# Reading mutations at the interface of a nanobody and a secreted protein

The target was a secreted protein, possibly a single domain of it, and the binder was a nanobody (VHH) of 120 residues.

Target sequence: MLRYVLIPFLGLAGPFAAHAADPVIEQATAEPSGDTWRFSVTISHPDTGWEHYADGWRVLDMAGNELGLRVLAHPHVNEQPFTRSLAGVRLPAGTTQVQIQARCNLDGWAATTTVIDLH

Starting nanobody: QLQLVESGGGLVQPGGSLRLSCEASGFTLSDYDVAWYRQAPGKQRELVAFISRSGIIHYADSVKGRFTISRDNAKNTVYLQMNSLRPEDTAIYYCAKFDEYNPGDDDDYWGKGTPVTVSS

Predicted complex (target, then binder):
């Protein structure tokens, strides 16, 4: 007589499931270019296609004001991580730090930012 | 010197049509992915339509069946045909090009936009 043992799992669906898909900033660098700055940001995200993909990142001052926006125009399902840059970003005089924040089209702006120290 | 120039916007009644043009100068537009974005006052910029350099097309759900993106390589131009226009289509429409196939140092490039108003 074959007996199947069914072990019930008590799964706790945490509140983080919707935010577990936030893009991850793997690396972010900044370099001056004349009187503006160029940012290069490497991100990863479990892109599945047009329904769920990393669709941008932005440069913020430390007060959270947007200084520049890099739009990511299409999904990168198989090309993760990937790097894109944004040139021509003007920073107020005396700026010593900025933050980088990524977004996906489904969940919006990521909960956390990455701080870059400027020289 | 790179330029993207949008044209063809204006005031139109609901149910009407407009055709937007995005003409490039200083480079060959067919080498790039191109997208139309729009931004209404107080809202985030949103994707409207995308065409890859290889001709793969995507539309936002809100415009599917009403808008058509196309490319005319001989005129170095991308078009957005907008039919069955609604008041919620009111926005400034931007054309942008992207080099998503050279992942190191590529920047996006944006036109200045063309306003579209749909009003009854």
């Amino acid at each position: 007589m074959l007996r199947y043992v069914l072990i019930p799992f008590l799964g706790l669906a945490g509140p983080f499931a919707a935010h577990a898909a936030d893009p991850v900033i793997e690396q972010a660098t900044a370099e001056p270019s004349g009187d503006t700055w160029r940012f290069s940001v490497t991100i990863s995200h479990p892109d599945t296609g047009w329904e769920h993909y990393a669709d941008g990142w932005r440069v913020l001052d430390m007060a959270g004001n947007e200084l520049g926006l890099r739009v990511l125009a299409h999904p990168h399902v198989n090309e993760q991580p990937f790097t894109r840059s944004l040139a021509g970003v003007r920073l107020p005089a005396g700026t010593t730090q900025v933050q980088i924040q990524a977004r996906c089209n489904l969940d919006g702006w990521a909960a956390t930012t990455t701080v870059i120290d400027l020289h | 010197q790179l330029q993207l120039v949008e044209s063809g916007g204006g005031l139109v009644q609901p149910g009407g049509s407009l055709r937007l043009s995005c003409e490039a100068s200083g480079f060959t537009l067919s080498d790039y992915d191109v997208a139309w974005y729009r931004q209404a006052p107080g809202k985030q910029r949103e994707l409207v339509a995308f065409i890859s350099r290889s001709g793969i097309i995507h539309y936002a759900d809100s415009v599917k069946g009403r808008f058509t993106i196309s490319r005319d390589n001989a005129k170095n131009t991308v078009y957005l045909q907008m039919n069955s226009l609604r008041p919620e289509d009111t926005a400034i429409y931007y054309c942008a090009k992207f080099d998503e196939y050279n992942p190191g140092d590529d920047d996006d490039y944006w036109g200045k936009g063309t306003p579209v108003t749909v009003s009854s």

The site spanned several strands and nearby loops. There the target offered nonpolar surface at Trp50, Val71 and Ala73, polar groups at His74 and Ser85, and positive charge at Arg38, Arg70, Arg84 and Arg103. Numbering runs sequentially along each chain, without an antibody scheme, and residues below belong to the binder unless marked as the target's.

In the starting design, Leu47, Phe50 and His58 gathered around target Trp50, Tyr37 and Trp110 rested on target Val71, and an acidic CDR3 loop faced the target's arginines. Every structure and ranking here was predicted, with no binding measurements behind it. Each design was made from the running best and compared with it.

## CDR1 and CDR3 around the target's histidine and arginines

D33R+P103G ranked higher than the start and became the running best. In CDR1, Asp33 had only grazed target His74, whereas Arg33 lay against it and formed a hydrogen bond. Gly103 gave up proline's faint contacts, while nearby Asp106 gained a backbone-to-backbone hydrogen bond with target Ser85. Either the new arginine or a more flexible CDR3 could have helped.

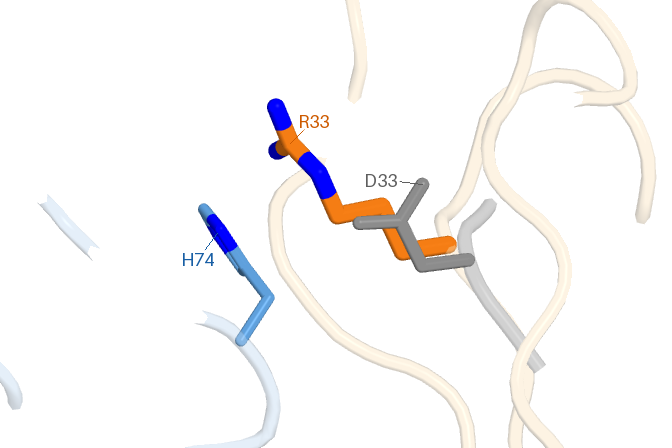
D33R is shown beside target His74, with the old side chain in gray, the new one in orange and the target residue in blue. Here and below, any dashes link polar atoms that lie close in one sampled model; the text goes by what most predictions agree on, which may be fewer bonds.

F50L+F98R+D108L ranked far lower. Phe50 had covered target Trp50 and His74, Phe98 had covered target Val71 and Ala73, and Asp108 had formed a salt bridge with target Arg70. The mutant could not be placed reliably, so its contacts were unknown. Removing two aromatic rings and a charge pair together probably cost too much of the interface.

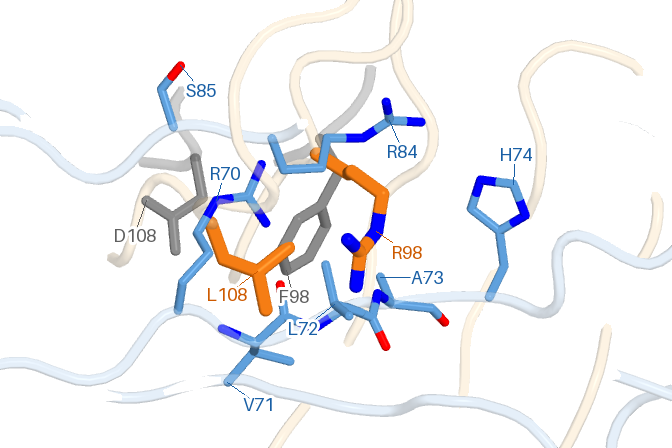
D108L and F98R are overlaid on the earlier pose, near target Arg70, Val71 and Ala73.

D105N+D108Q ranked about level with the running best and was not kept. Asp105 had no stable contact, and Asn105 only brushed target Arg38 and Ser85. Gln108 exchanged the salt bridge to target Arg70 for hydrogen bonds to the backbone of target Leu69 and Val71. Phe50 and Asn102 added contacts, but Asp106 lost its bond to target Ser85, so gains and losses may have cancelled.

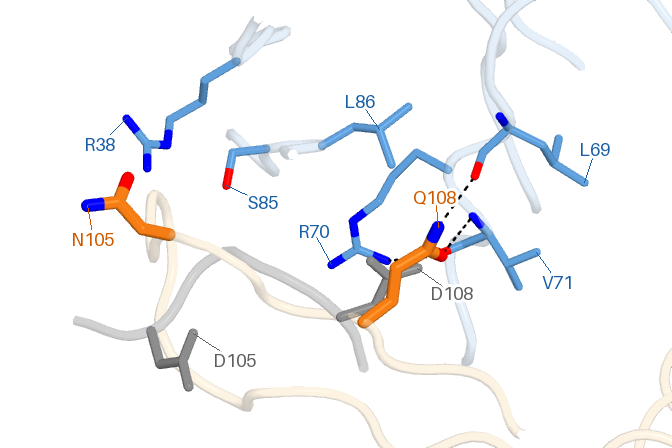
D108Q and D105N appear with target Arg38, Leu69, Arg70, Val71 and Ser85.

Restoring proline with G103P gave a design that ranked lower. Neither residue held a steady contact here, yet Asp106 lost its backbone bond to target Ser85 and Asp107 its salt bridge to target Arg38. Proline restricts the backbone, so glycine probably let these neighbours reach their partners.

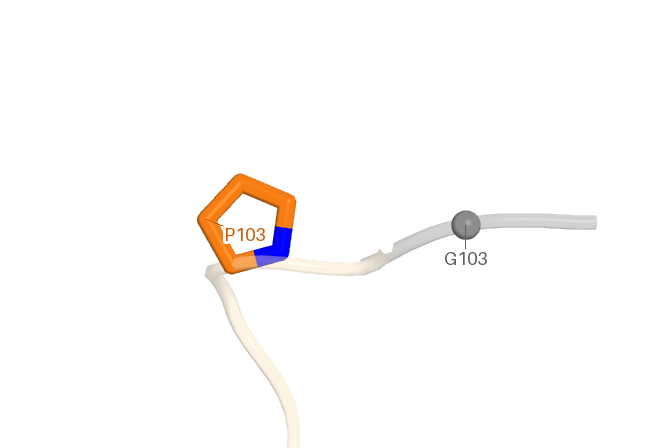
G103P is shown with the old binder overlaid on the new pose and no target residue close enough to draw.

D108Q alone ranked lower. Gln108 stayed against target Arg70, with a hydrogen bond replacing the salt bridge, but did not bond to the target backbone. Asp106 lost its backbone bonds, and Asp107 lost its bridge to target Arg38. Since D105N+D108Q had held level, the value of glutamine seemed to depend on position 105.

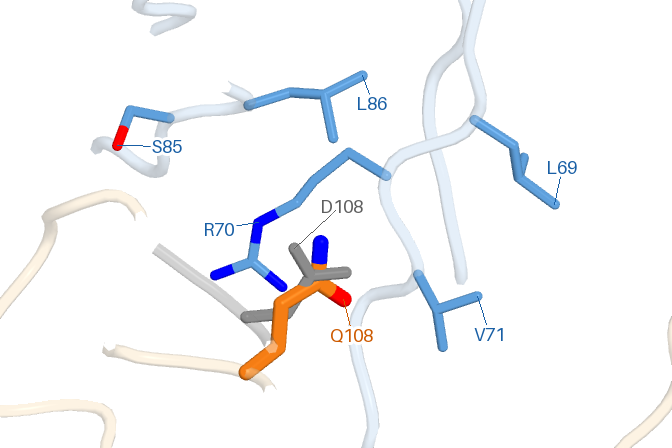
D108Q is shown beside target Leu69, Arg70 and Val71.

With D107Y, the design ranked far lower. Asp107 had paired with target Arg38, whereas tyrosine merely skimmed target Arg70. A bulky neutral ring was apparently a poor substitute for a small acid among these arginines.

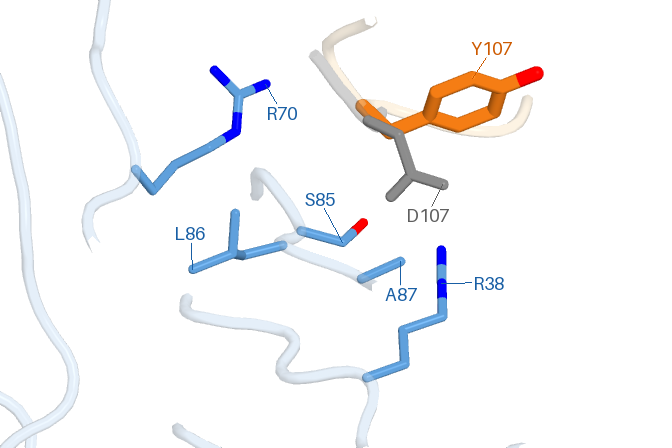
D107Y appears with target Arg38, Arg70 and Ser85.

D106Q ranked lower. Gln106 preserved the backbone hydrogen bonds to target Arg70 and Ser85, but no longer leaned on target Arg84 as aspartate had. Main-chain bonds can survive a mutation, so the loss more likely came from removing a short, negative side chain beside a positive one.

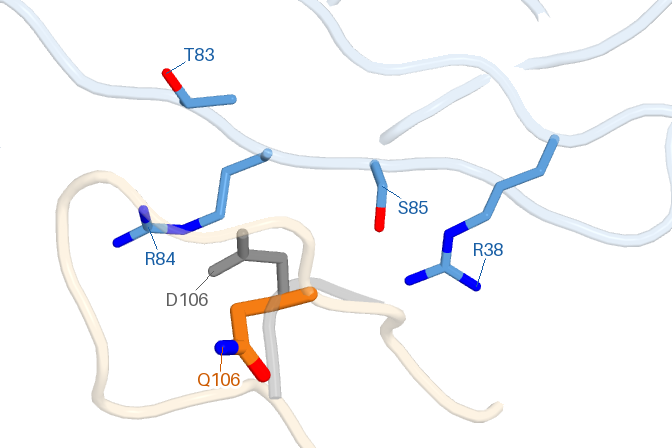
D106Q is shown near target Arg38, Arg84 and Ser85.

R33D+D105N+D108Q ranked higher and became the running best. Asn105 hydrogen-bonded to target Arg38, and Gln108 to the backbone of target Leu69 and Val71. Gln44 gained a bond to target Trp109 and Phe50 reached target Ala73, though Asp106 lost its bond to target Ser85. Only R33D separated this design from D105N+D108Q, so aspartate was preferred at 33 in this setting despite hardly touching target His74. Its own contacts did not explain why.

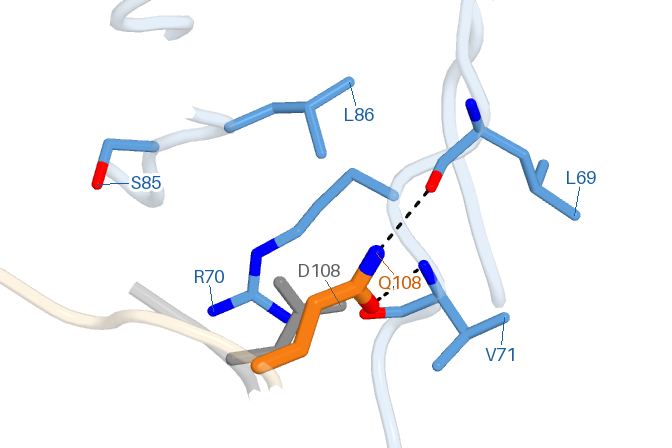
D108Q appears alongside target Leu69, Arg70 and Val71.

## CDR2 and the acidic stretch of CDR3

H58F+D106T+D107Q ranked far lower. Phe58 rested on target Trp50 as histidine had. In the running best, Asp106 formed a salt bridge with target Arg84 and Asp107 with target Arg38. Threonine retained packing and a hydrogen bond, and glutamine only grazed target Arg70. The lost charges were a likely cause, although no mutation was isolated.

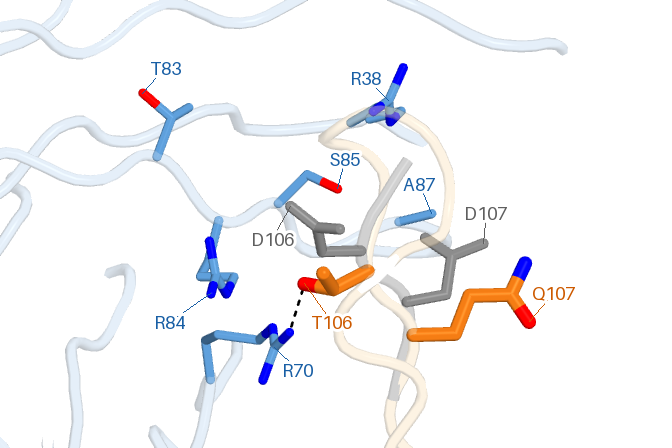
D106T and D107Q are shown among target Arg38, Arg70 and Arg84.

The combination N105F+D107E+Q108D ranked far lower, and the binder shifted on the target. Phe105 lost the hydrogen bond to target Arg38, Glu107 left that arginine for target Leu86, and Asp108 found no lasting partner. Aspartate had been workable at 108 earlier, so the damage probably involved the other mutations or their combination.

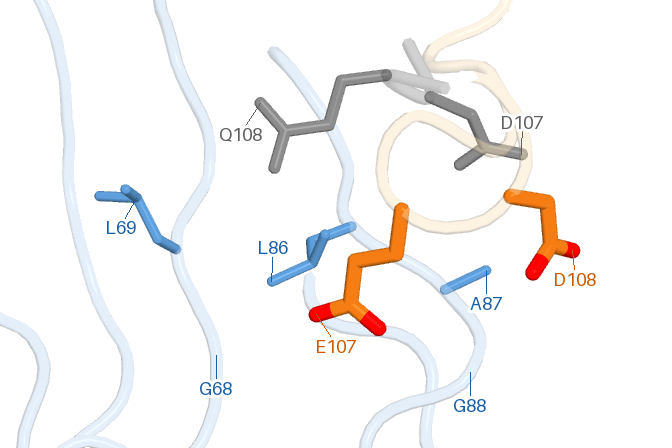
D107E and Q108D appear near target Leu69, Leu86 and Ala87, with the old binder overlaid on the new pose.

H58Y+D106I ranked lower. Tyr58 maintained the contact with target Trp50. Ile106 made backbone hydrogen bonds to target Arg70 and Ser85, but gave up both packing and charge pairing with target Arg84. This fitted the preference for aspartate suggested by D106Q, though a cost from tyrosine could not be excluded.

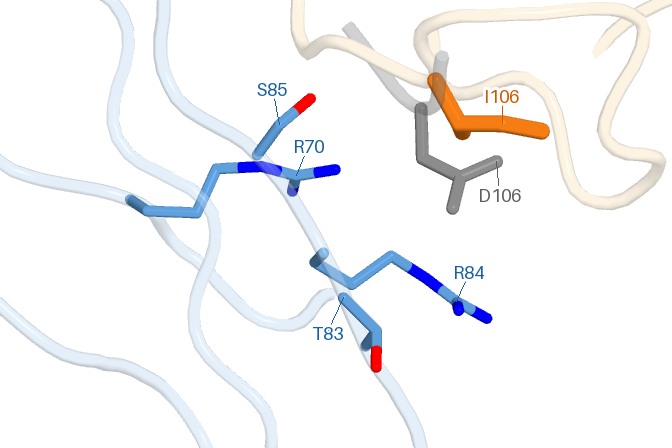
D106I is shown with target Arg70, Arg84 and Ser85.

S54G+N105S left the rank essentially unchanged and was not carried forward. Position 54 in CDR2 had no stable contact with either residue. Ser105 used its backbone to bond with target Arg38 and Ser85, which plausibly made up for the asparagine's bond.

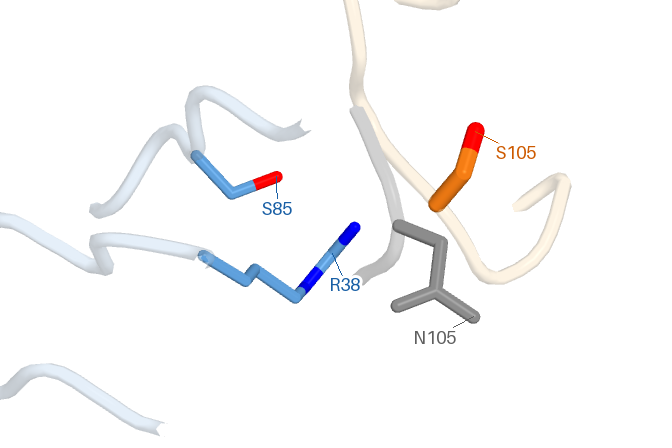
N105S appears beside target Arg38 and Ser85.

D107E ranked about the same, and the running best stayed in place. The longer glutamate lost the salt bridge to target Arg38 and only brushed target Arg70 and Ser85, but Asp106 took over the pairing. What seemed to matter was keeping this stretch acidic enough to supply that arginine with a partner.

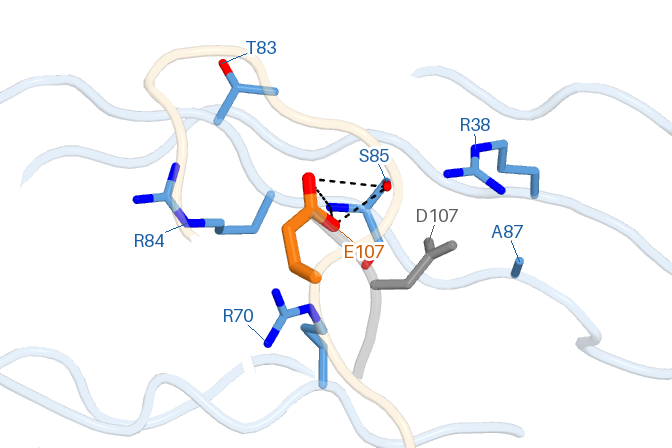
D107E is shown near target Arg38, Arg70 and Ser85.

## The aromatic contacts and neighbouring CDR3 residues

On its own, F50L ranked lower. The CDR2 phenylalanine had spanned target Trp50, Ala73 and His74, while leucine reached only the alanine. Hydrophobic character alone appeared insufficient where a broad, flat ring could meet the target's own rings.

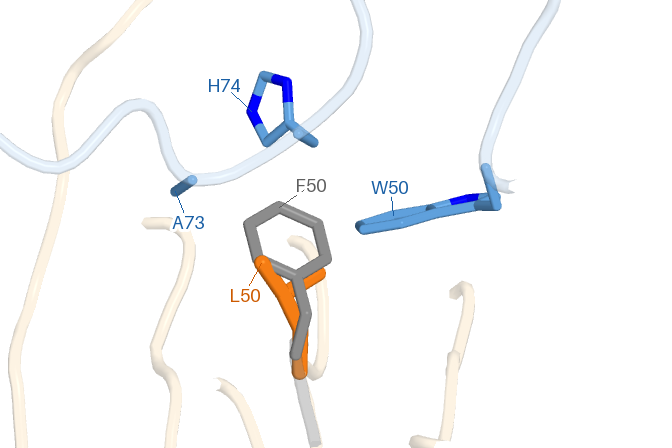
F50L is shown facing target Trp50, Ala73 and His74.

Removing that side chain with F50G also ranked lower. Gly50 made no steady contact, and Glu100 lost its hydrogen bond to target His74. Like the leucine result, this suggested that the ring was useful for filling this part of the interface.

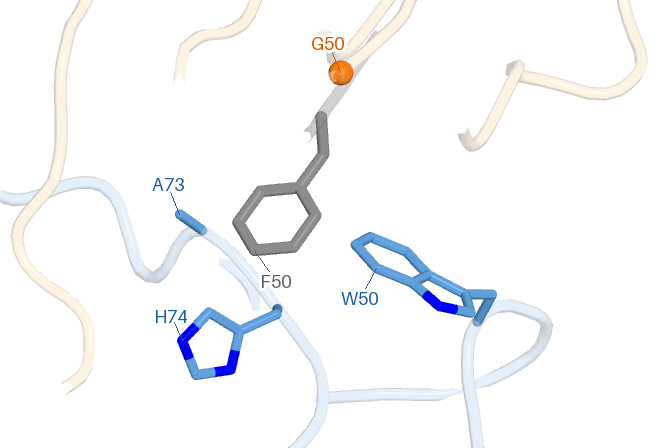
F50G appears with target Trp50, Ala73 and His74.

F98Y+D106K ranked lower. Tyr98 still covered target Val71 and Ala73, but Lys106 lost all of aspartate's steady contacts. The binder moved, separating Tyr37 from target Val71 and breaking the bonds from Gln44 to target Arg103 and Trp109. Repulsion between lysine and target Arg84 was a plausible trigger, but the added tyrosine hydroxyl could also have contributed.

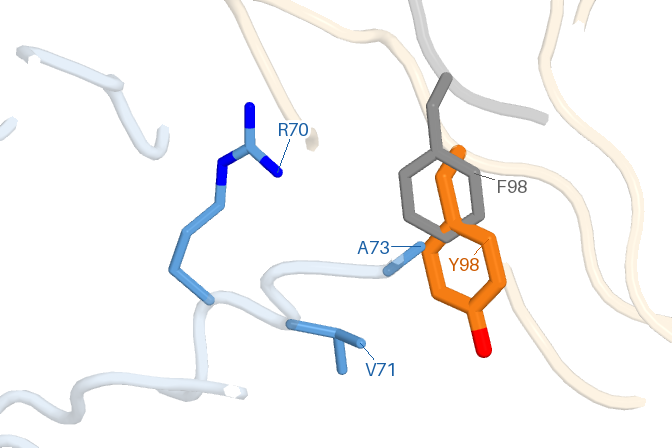
F98Y is shown beside target Arg70, Val71 and Ala73.

A design carrying F50S+D106Q+Q108Y ranked far lower. In its altered pose, Ser50 scarcely reached target Trp50, and neither Gln106 nor Tyr108 held a contact. Aromatic packing, the salt bridge to target Arg84 and the bonds to the backbone of target Leu69 and Val71 disappeared together, so the cost could not be assigned to one mutation.

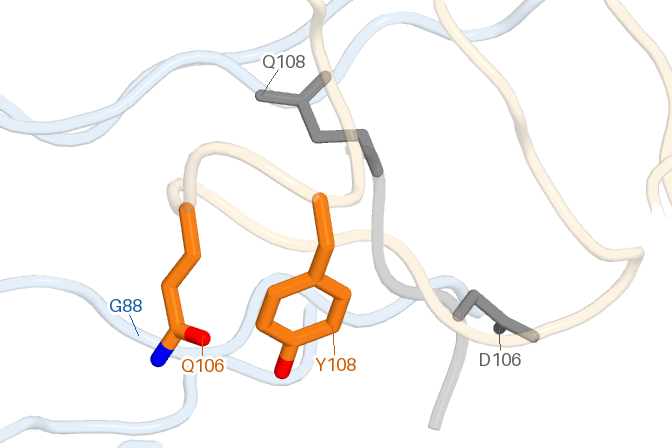
D106Q and Q108Y appear with target Gly88, with the old binder overlaid on the new pose.

E100G ranked higher and became the running best. Glu100 had hydrogen-bonded to target His74 and formed a salt bridge with target Arg84. Glycine did neither, but neighbouring Asp99 took over both interactions, and Asn105 gained a backbone bond to target Arg38. Gln44 let go of target Trp109, and Asp106 no longer lay against target Arg84. Glycine may have freed the loop to present a better-placed acid.

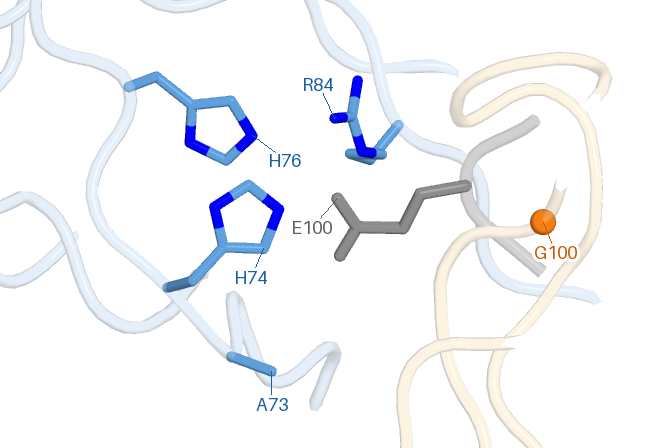
E100G is shown near target Ala73, His74, His76 and Arg84.

H58S+F98Y+G104H ranked far lower. Ser58 lost target Trp50, Tyr98 left target Val71 and Ala73, and His104 lost even glycine's light contacts. The binder settled into a different pose, with Leu47 and Phe50 also off target Trp50. New contacts, including a salt bridge from Asp106 to target Arg70, apparently could not replace that packing.

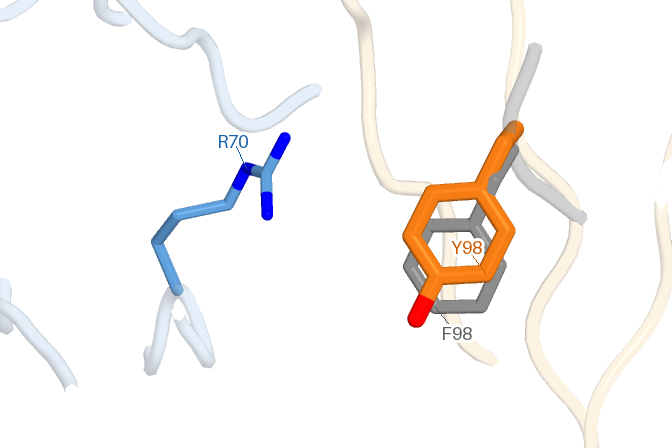
F98Y appears near target Arg70, with the old binder overlaid on the new pose.

## The interface as a whole

The best design overall carried E100G+P103G+D105N+D108Q, all in CDR3, with position 33 back at its original aspartate. It ranked far higher than the start, and its interface was predicted with confidence.

Final nanobody: QLQLVESGGGLVQPGGSLRLSCEASGFTLSDYDVAWYRQAPGKQRELVAFISRSGIIHYADSVKGRFTISRDNAKNTVYLQMNSLRPEDTAIYYCAKFDGYNGGNDDQYWGKGTPVTVSS

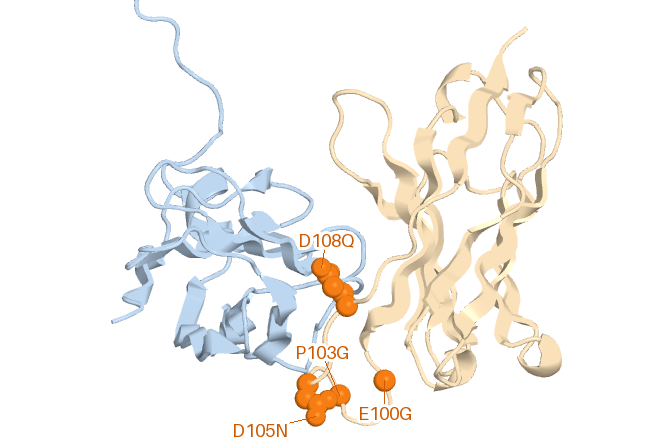
The whole final complex is shown with the target in pale blue, the binder in pale orange and the side chains that differ from the start as orange spheres.

The predictions favored a binder that covered the target's nonpolar surface, with Leu47, Phe50 and His58 around target Trp50, and Tyr37, Phe98 and Trp110 over target Val71. The case for an aromatic ring was clearest at 50, since 58 and 98 changed only alongside other positions. The framework contacts, including the bond from Gln44 to target Arg103, were not tested by mutation.

In CDR3, the predictions favored acids facing the target's arginines: Asp99 for target Arg84, aspartate at 106, and aspartate or glutamate at 107 to keep an acid available for target Arg38. They also favored a small polar residue at 105, together with Gln108 bonded to the backbone of target Leu69 and Val71, and glycines at 100 and 103, probably for flexibility. They disfavored shrinking Phe50, placing proline at 103, and removing the negative charge at 106 or 107.